# Designing a nanobody against a contact-dependent growth inhibition system immunity protein

Target sequence: MPFDPRLTLEQLEGEKWSPPAPHSTTLERSVADLRGRPVDSLSAWELARLIGQKIGLKFLVPYALERLLAEREQGLMFLDDDLLTALLRCGEFFRENEASLAAKLLAFAESLDDEGPYLPPLIEKFRCETSR

Starting nanobody, numbered sequentially like the target: EVKLVESGGGLVQPGGSLRLSCAASGSGSRFYAMGWYRQTPGKQRDLVADITSDGSIKYGDSVKGRFTISRDNTKNTVYLQMNSLKPEDTAVYYCYGDDGAWGEYWGQGTQVTVSS

Predicted starting complex, target first:
Amino acid sequence: MPFDPRLTLEQLEGEKWSPPAPHSTTLERSVADLRGRPVDSLSAWELARLIGQKIGLKFLVPYALERLLAEREQGLMFLDDDLLTALLRCGEFFRENEASLAAKLLAFAESLDDEGPYLPPLIEKFRCETSR
Amino acid sequence: EVKLVESGGGLVQPGGSLRLSCAASGSGSRFYAMGWYRQTPGKQRDLVADITSDGSIKYGDSVKGRFTISRDNTKNTVYLQMNSLKPEDTAVYYCYGDDGAWGEYWGQGTQVTVSS
């Protein structure tokens, strides 16, 4: 669903989190901070961090996929392997909510012809999770 | 699978020193941040120190100036040099790893006891 990316996840979800407690971990503090930033101000790594923690997926998954595809089409250097990885770990969300986008992500990931040890297992897992 | 293994805890007299080490094992792990938290029975865990992969450091207020965190990225190992130890530093010290988008990891903990 389209949304104004100048808004924060806090605004989009209509929920303000309490400030992190003093005992909060680096991850907990970072996620809370990122949730209060405009979506269009988030780097690919910052998006990957939120997506990896399954935060804001309704808004961030379509946004991040569009960003990933647009950067590849424009011939920009591919620096978003963390973002691709985070999206590939959301297979259940894609199956339940974004089946057409799942096909786009899978096609993109397979087109990379990556032969390293990390990406191929994630692609296979995603394929299995998003197929019937 | 990623595993965090602490070492270096023990019993020490007030004013003494200890050095904690924590090694991360696991293929391909790239921690954004590593660090140390401590907990005494009945209290919430406290940040002792953390260090990011680019070298940014944060210390808890009660240990600043006495403890030094350092990191060897090639070994995925974090160290905590604890000097001028006080009885209130007695706690279980937990190694912590922040793997960016993948999640958090915790060690089993190592006991540090500062007693006369």

All structures and binding changes described here are computed predictions, not laboratory measurements.

## CDR1 and CDR3

Problem: How does the nanobody respond to Y32->F/A33->N in CDR1?

Solution: Predicted affinity falls, so the starting design stays. Originally, both residues rest against the target's T26, and Y32 also against W45. The mutant cannot be placed reliably, leaving the cause unclear.

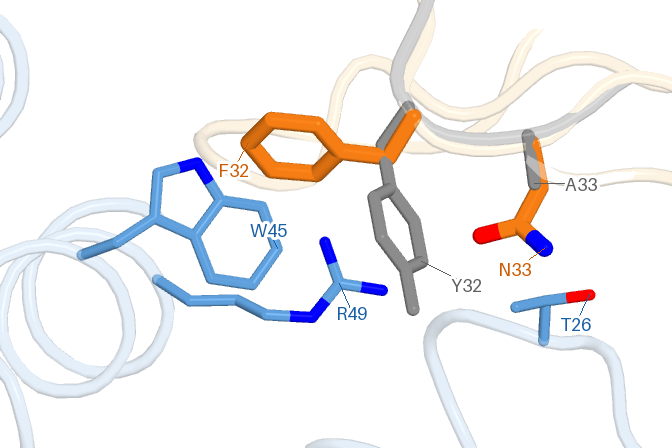
Y32->F/A33->N overlaid on the earlier pose near target T26, W45 and R49, with old side chains gray, new ones orange and target residues blue. Here and below, any dashes link polar atoms that lie close in one sampled model; the text follows the consensus of the predictions, so the two can differ.

Problem: What does G28->R in CDR1 do alongside A101->V in CDR3?

Solution: The pair is predicted to boost binding and becomes the best design so far. R28 lies against the target's Y118, which glycine only grazed. V101 keeps alanine's contacts with target A48 and R89, reaches D82 and A86, and adds a backbone hydrogen bond to Q53. Either larger side chain may help by filling space.

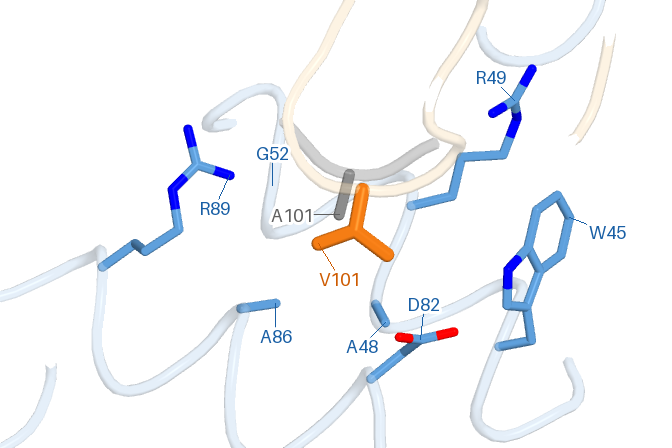
A101->V near target A48, D82, A86 and R89.

Problem: Does R30->E/G100->L help or hurt?

Solution: Predicted affinity rises, and both mutations are carried forward. Reversing the charge at CDR1 position 30 removes a salt bridge to the target's D82. In CDR3, L100 retains glycine's backbone hydrogen bond to target R49 and now nestles against W45, R49 and D82. This new packing plausibly outweighs the lost bridge, though neither mutation is tested alone.

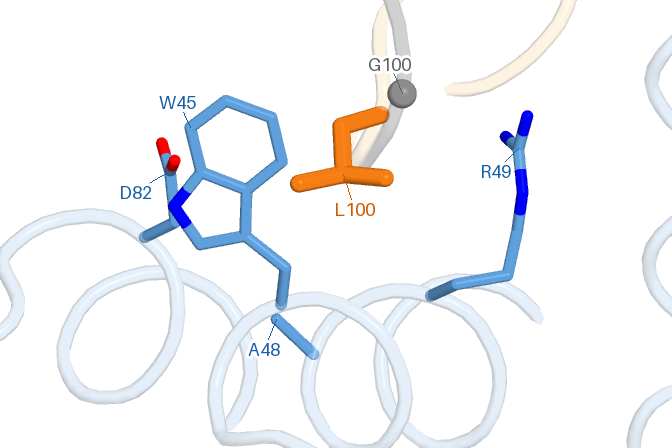
G100->L near target W45, R49 and D82.

Problem: What follows from A33->N/L100->A?

Solution: This mutant is predicted to diminish binding and is dropped. N33 still meets the target's T26, but A100 keeps only W45, losing R49 and D82. The binder's CDR2 also lets go of target R29. Alanine may be too short here, although asparagine could share the blame.

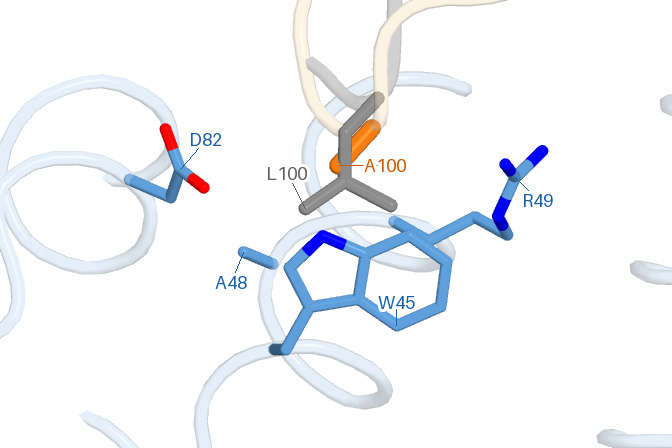
L100->A near target W45, R49 and D82.

Problem: How does A33->T/D98->A fare?

Solution: Predicted affinity is far lower, and the mutant is discarded. The binder's A33 had touched target T26, while D98 lay against L27 and formed a salt bridge with R49. No dependable pose emerges. Losing that charge pair is a plausible cause, but so is crowding by the branched threonine.

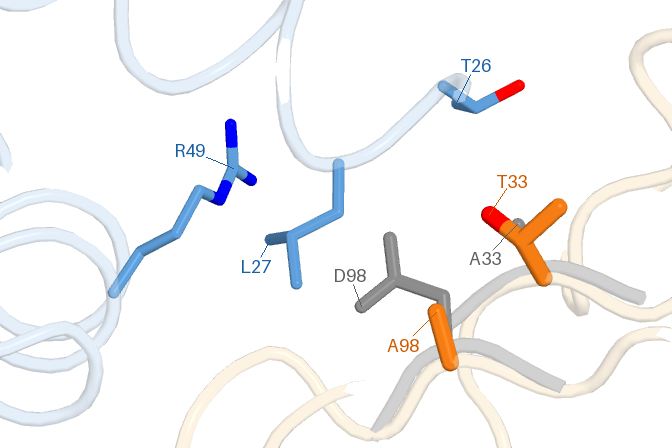
D98->A/A33->T near target T26, L27 and R49.

Problem: What about R28->L/L100->Y?

Solution: The pair is predicted to be tolerated, without displacing the best design so far. L28 packs against the target's Y118, which arginine only brushes in that design. Y100 holds on to target W45 and R49 but loses D82. Small opposing effects could be cancelling.

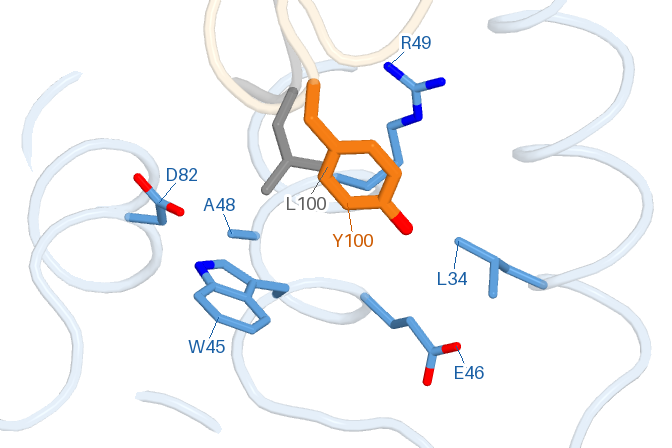
L100->Y near target W45, R49 and D82.

## CDR2 and CDR3

Problem: What happens with D50->H in CDR2 and D98->E in CDR3?

Solution: Predicted affinity falls sharply, so both aspartates stay. H50 touches the target's T26 but loses aspartate's hydrogen bond to it and the salt bridge to R29. E98 preserves the contacts with target L27 and R49. That points toward position 50, although the longer glutamate may also strain the fit.

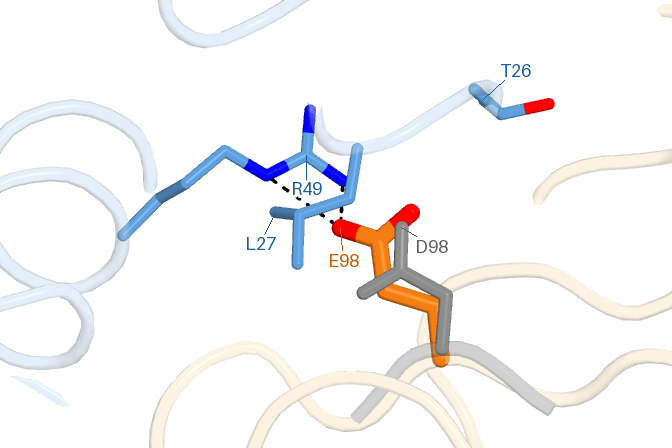
D98->E near target T26, L27 and R49.

Problem: What does L100->V do alone?

Solution: Predicted affinity is about the same, and leucine is retained. V100 covers the target's W45, R49 and D82 and adds A48, though the backbone hydrogen bond to R49 disappears. A smaller branched hydrocarbon apparently serves this patch equally well.

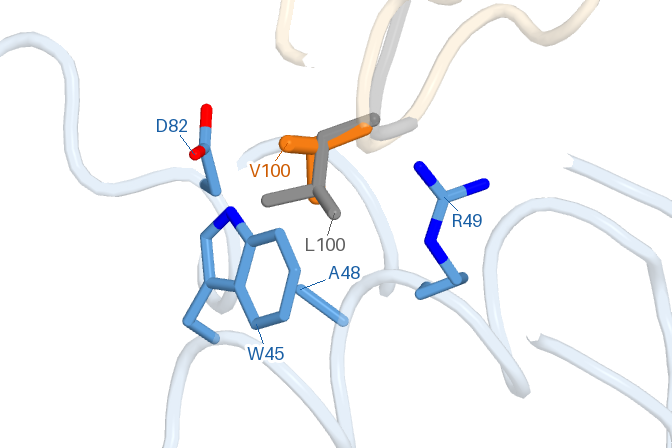
L100->V near target W45, A48, R49 and D82.

Problem: How does CDR2 take K58->W?

Solution: The mutation is predicted to be tolerated but is not adopted. Lysine lies against the target's R29, whereas tryptophan finds no lasting contact. This pairing of two positive side chains probably contributes little.

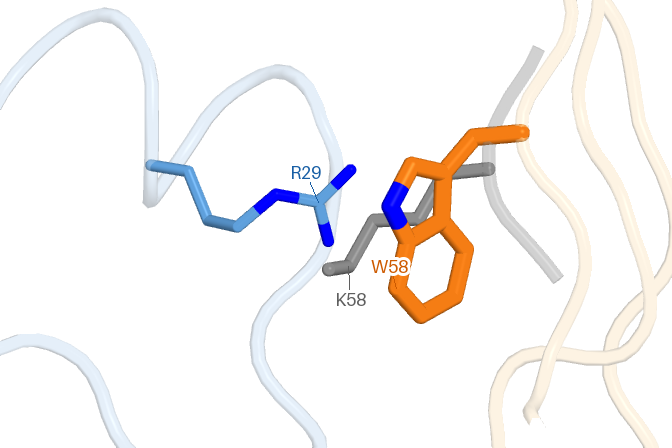
K58->W near target R29.

Problem: What is the effect of shortening a CDR3 acid with E104->D?

Solution: It is predicted to diminish binding, so glutamate stays. D104 still hydrogen-bonds to the target's T25 and touches L27, but no longer packs against T25. Since the charge is unchanged, glutamate's extra methylene seems to matter.

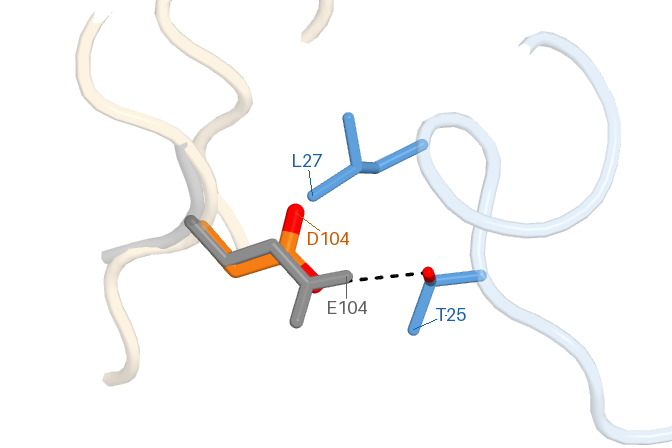
E104->D near target T25 and L27.

Problem: Where does D98->G/L100->I lead?

Solution: Predicted affinity is lower, and the mutant is set aside. G98 gives up the target's L27 and the salt bridge to R49. I100 packs much as leucine does, with its backbone hydrogen bond moving from target R49 to Q53. Because valine is tolerated at 100, the missing aspartate is the likelier cause.

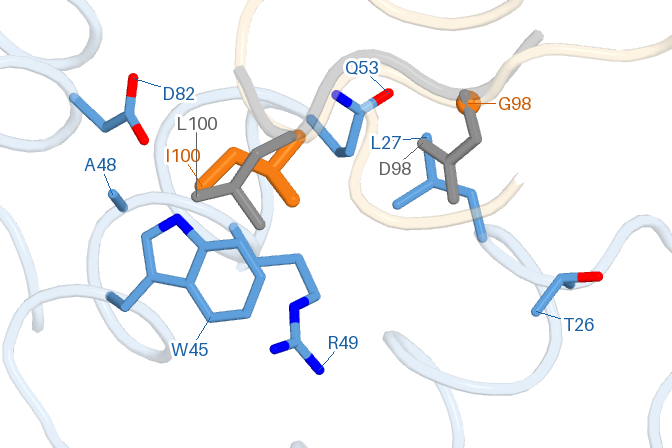
L100->I/D98->G near target L27, W45, R49 and D82.

## The CDR3 loop and its surroundings

Problem: What does Y96->H do at the base of CDR3?

Solution: It is predicted to be advantageous, giving a new best design so far. Tyrosine packed against the target's T25 and T26 and hydrogen-bonded to the L27 backbone; histidine keeps only T25. Meanwhile, the binder's D98 gains a hydrogen bond to target T26, as D50 trades its own for packing. The smaller ring may let its neighbours settle more favorably.

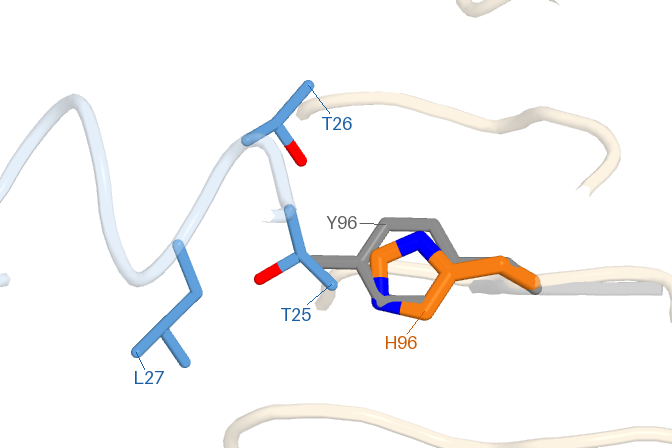
Y96->H near target T25, T26 and L27.

Problem: How does W102->D/G103->L turn out?

Solution: The pair is predicted to be severely damaging and is rejected. Tryptophan spreads across the target's T85, R89 and L122. Aspartate instead touches G52 and forms a salt bridge with R89, while L103 only skims R89. A charge pair may be a poor substitute for broad aromatic packing, and replacing glycine may also distort the loop.

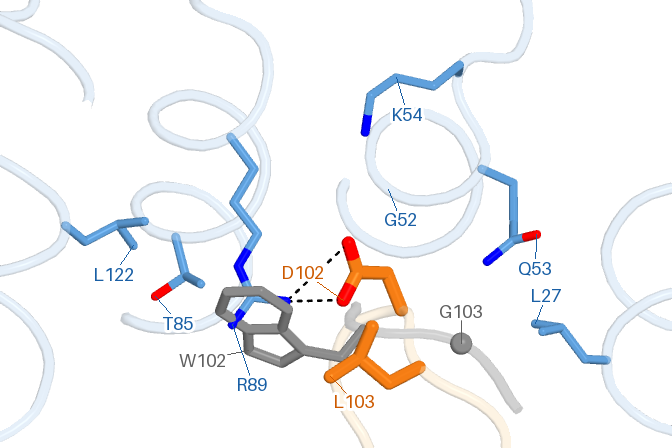
W102->D/G103->L near target T85, R89 and L122.

Problem: What results from A33->N/V101->A?

Solution: Predicted affinity falls, and neither mutation is kept. N33 loosens alanine's contact with the target's T26. A101 retains target T85, A86 and R89 but loses D82 and the backbone hydrogen bond to Q53. Every mutant containing N33 has lower predicted affinity, yet each carries a second mutation, so responsibility remains uncertain.

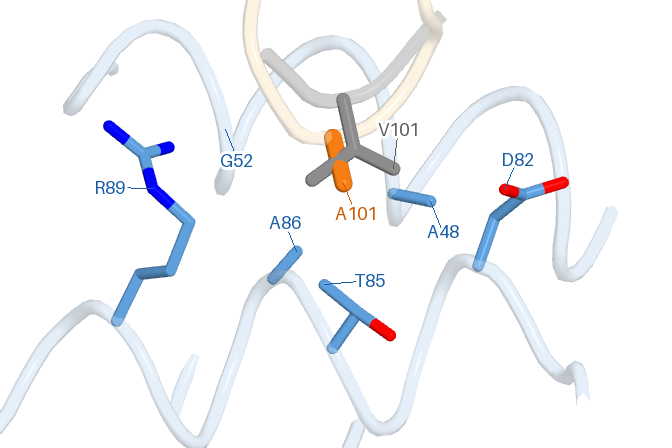
V101->A near target D82, T85, A86 and R89.

Problem: Does D99->S make a difference?

Solution: It is predicted to be damaging, so D99 remains. Its backbone hydrogen bond to the target's R49 vanishes, as does the one from binder V101 to target Q53. Serine offers the same backbone groups, which suggests that the aspartate side chain helps shape the loop.

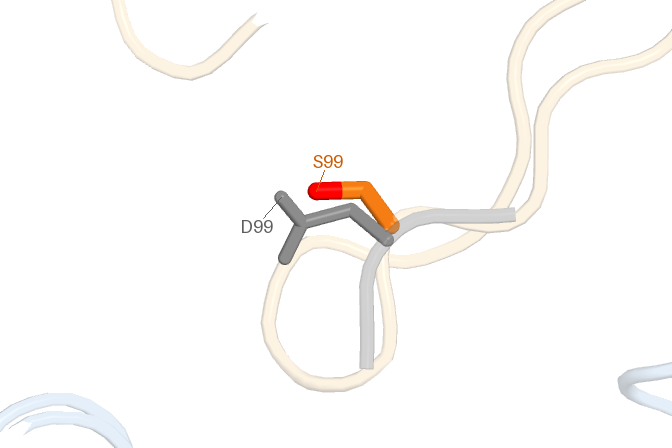
D99->S, with no target residue near enough to draw.

Problem: What comes of G26->A in CDR1 with G103->S in CDR3?

Solution: Predicted affinity is much lower, and both glycines stay. Position 26 has no stable target contact either way, and S103 loses only glycine's faint touch on target L27 and Q53. However, binder D99 and V101 lose backbone hydrogen bonds to target R49 and Q53. Glycine can adopt backbone angles that other residues resist, and CDR3 may need that, though position 26 could also contribute.

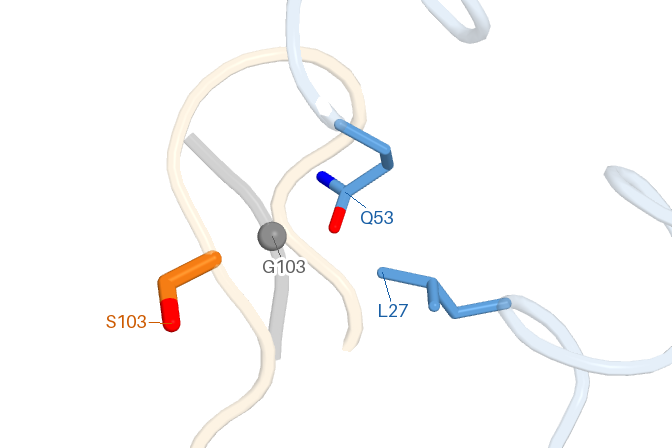
G103->S near target L27 and Q53.

Problem: What if E104->A removes an acidic side chain?

Solution: Predicted affinity falls steeply, so the mutation is abandoned. Glutamate hydrogen-bonds to the target's T25 and packs against T25 and L27, despite sitting near the like-charged E28. The mutant has no trustworthy pose, but together with E104->D it suggests that both reach and a polar tip matter.

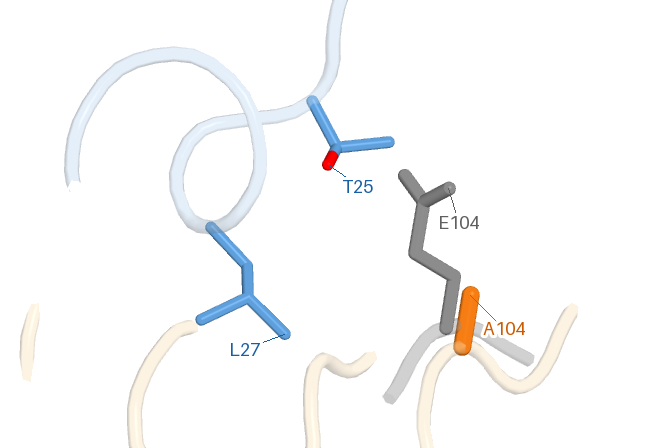
E104->A near target T25 and L27.

Problem: How does H96->Y/L100->A compare?

Solution: It is predicted to diminish binding and is not kept. Y96 recovers its contacts with the target's T26 and L27, while binder D98 loses its hydrogen bonds to both. A100 again touches only target W45. Undoing Y96->H could explain the decline by itself, so alanine's share is unknown.

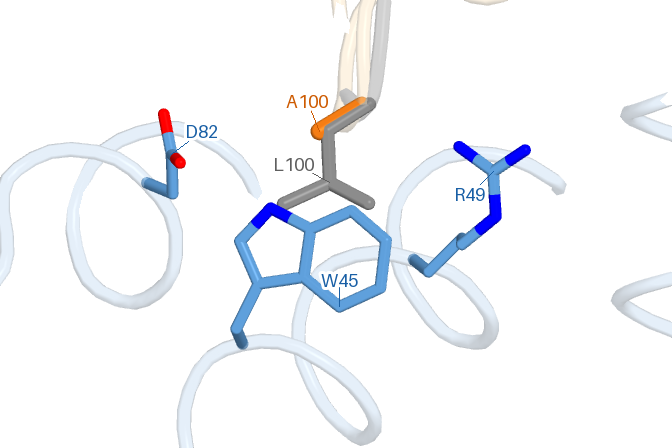
L100->A near target W45, R49 and D82.

## The whole interface

The best design overall carries G28->R/R30->E/Y96->H/G100->L/A101->V, and its predicted affinity is far higher than the starting nanobody's.

Final sequence: EVKLVESGGGLVQPGGSLRLSCAASGSRSEFYAMGWYRQTPGKQRDLVADITSDGSIKYGDSVKGRFTISRDNTKNTVYLQMNSLKPEDTAVYYCHGDDLVWGEYWGQGTQVTVSS

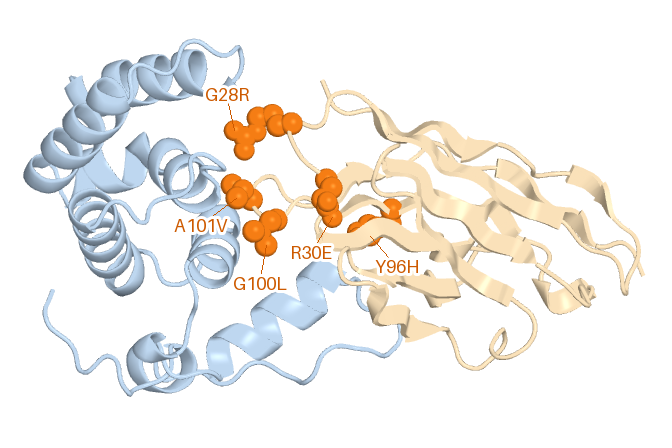
The final complex, with the target pale blue, the binder pale orange and side chains that differ from the start as orange spheres.

The predictions favor a binder whose CDR3 carries most of the interface. Around the target's T25, T26 and L27, they prefer histidine over tyrosine at 96 and glutamate over aspartate or alanine at 104. They also appear to favor a small residue at 33 and aspartates at 50 and 98, paired with target R29 and R49, although these positions change only in double mutants.

Along the target's helices, the modelled interface suits a hydrophobic side chain at 100, such as leucine or valine, against W45, R49 and D82. It also seems to suit valine at 101 against D82, T85 and A86, and tryptophan at 102 across T85, R89 and L122. Position 58, and possibly 28, allows more freedom.

The predictions argue against stripping the binder's acidic side chains or shrinking positions 100 to 102. They also discourage replacing D99 or G103, which probably help hold CDR3 in shape despite offering the target little side-chain contact.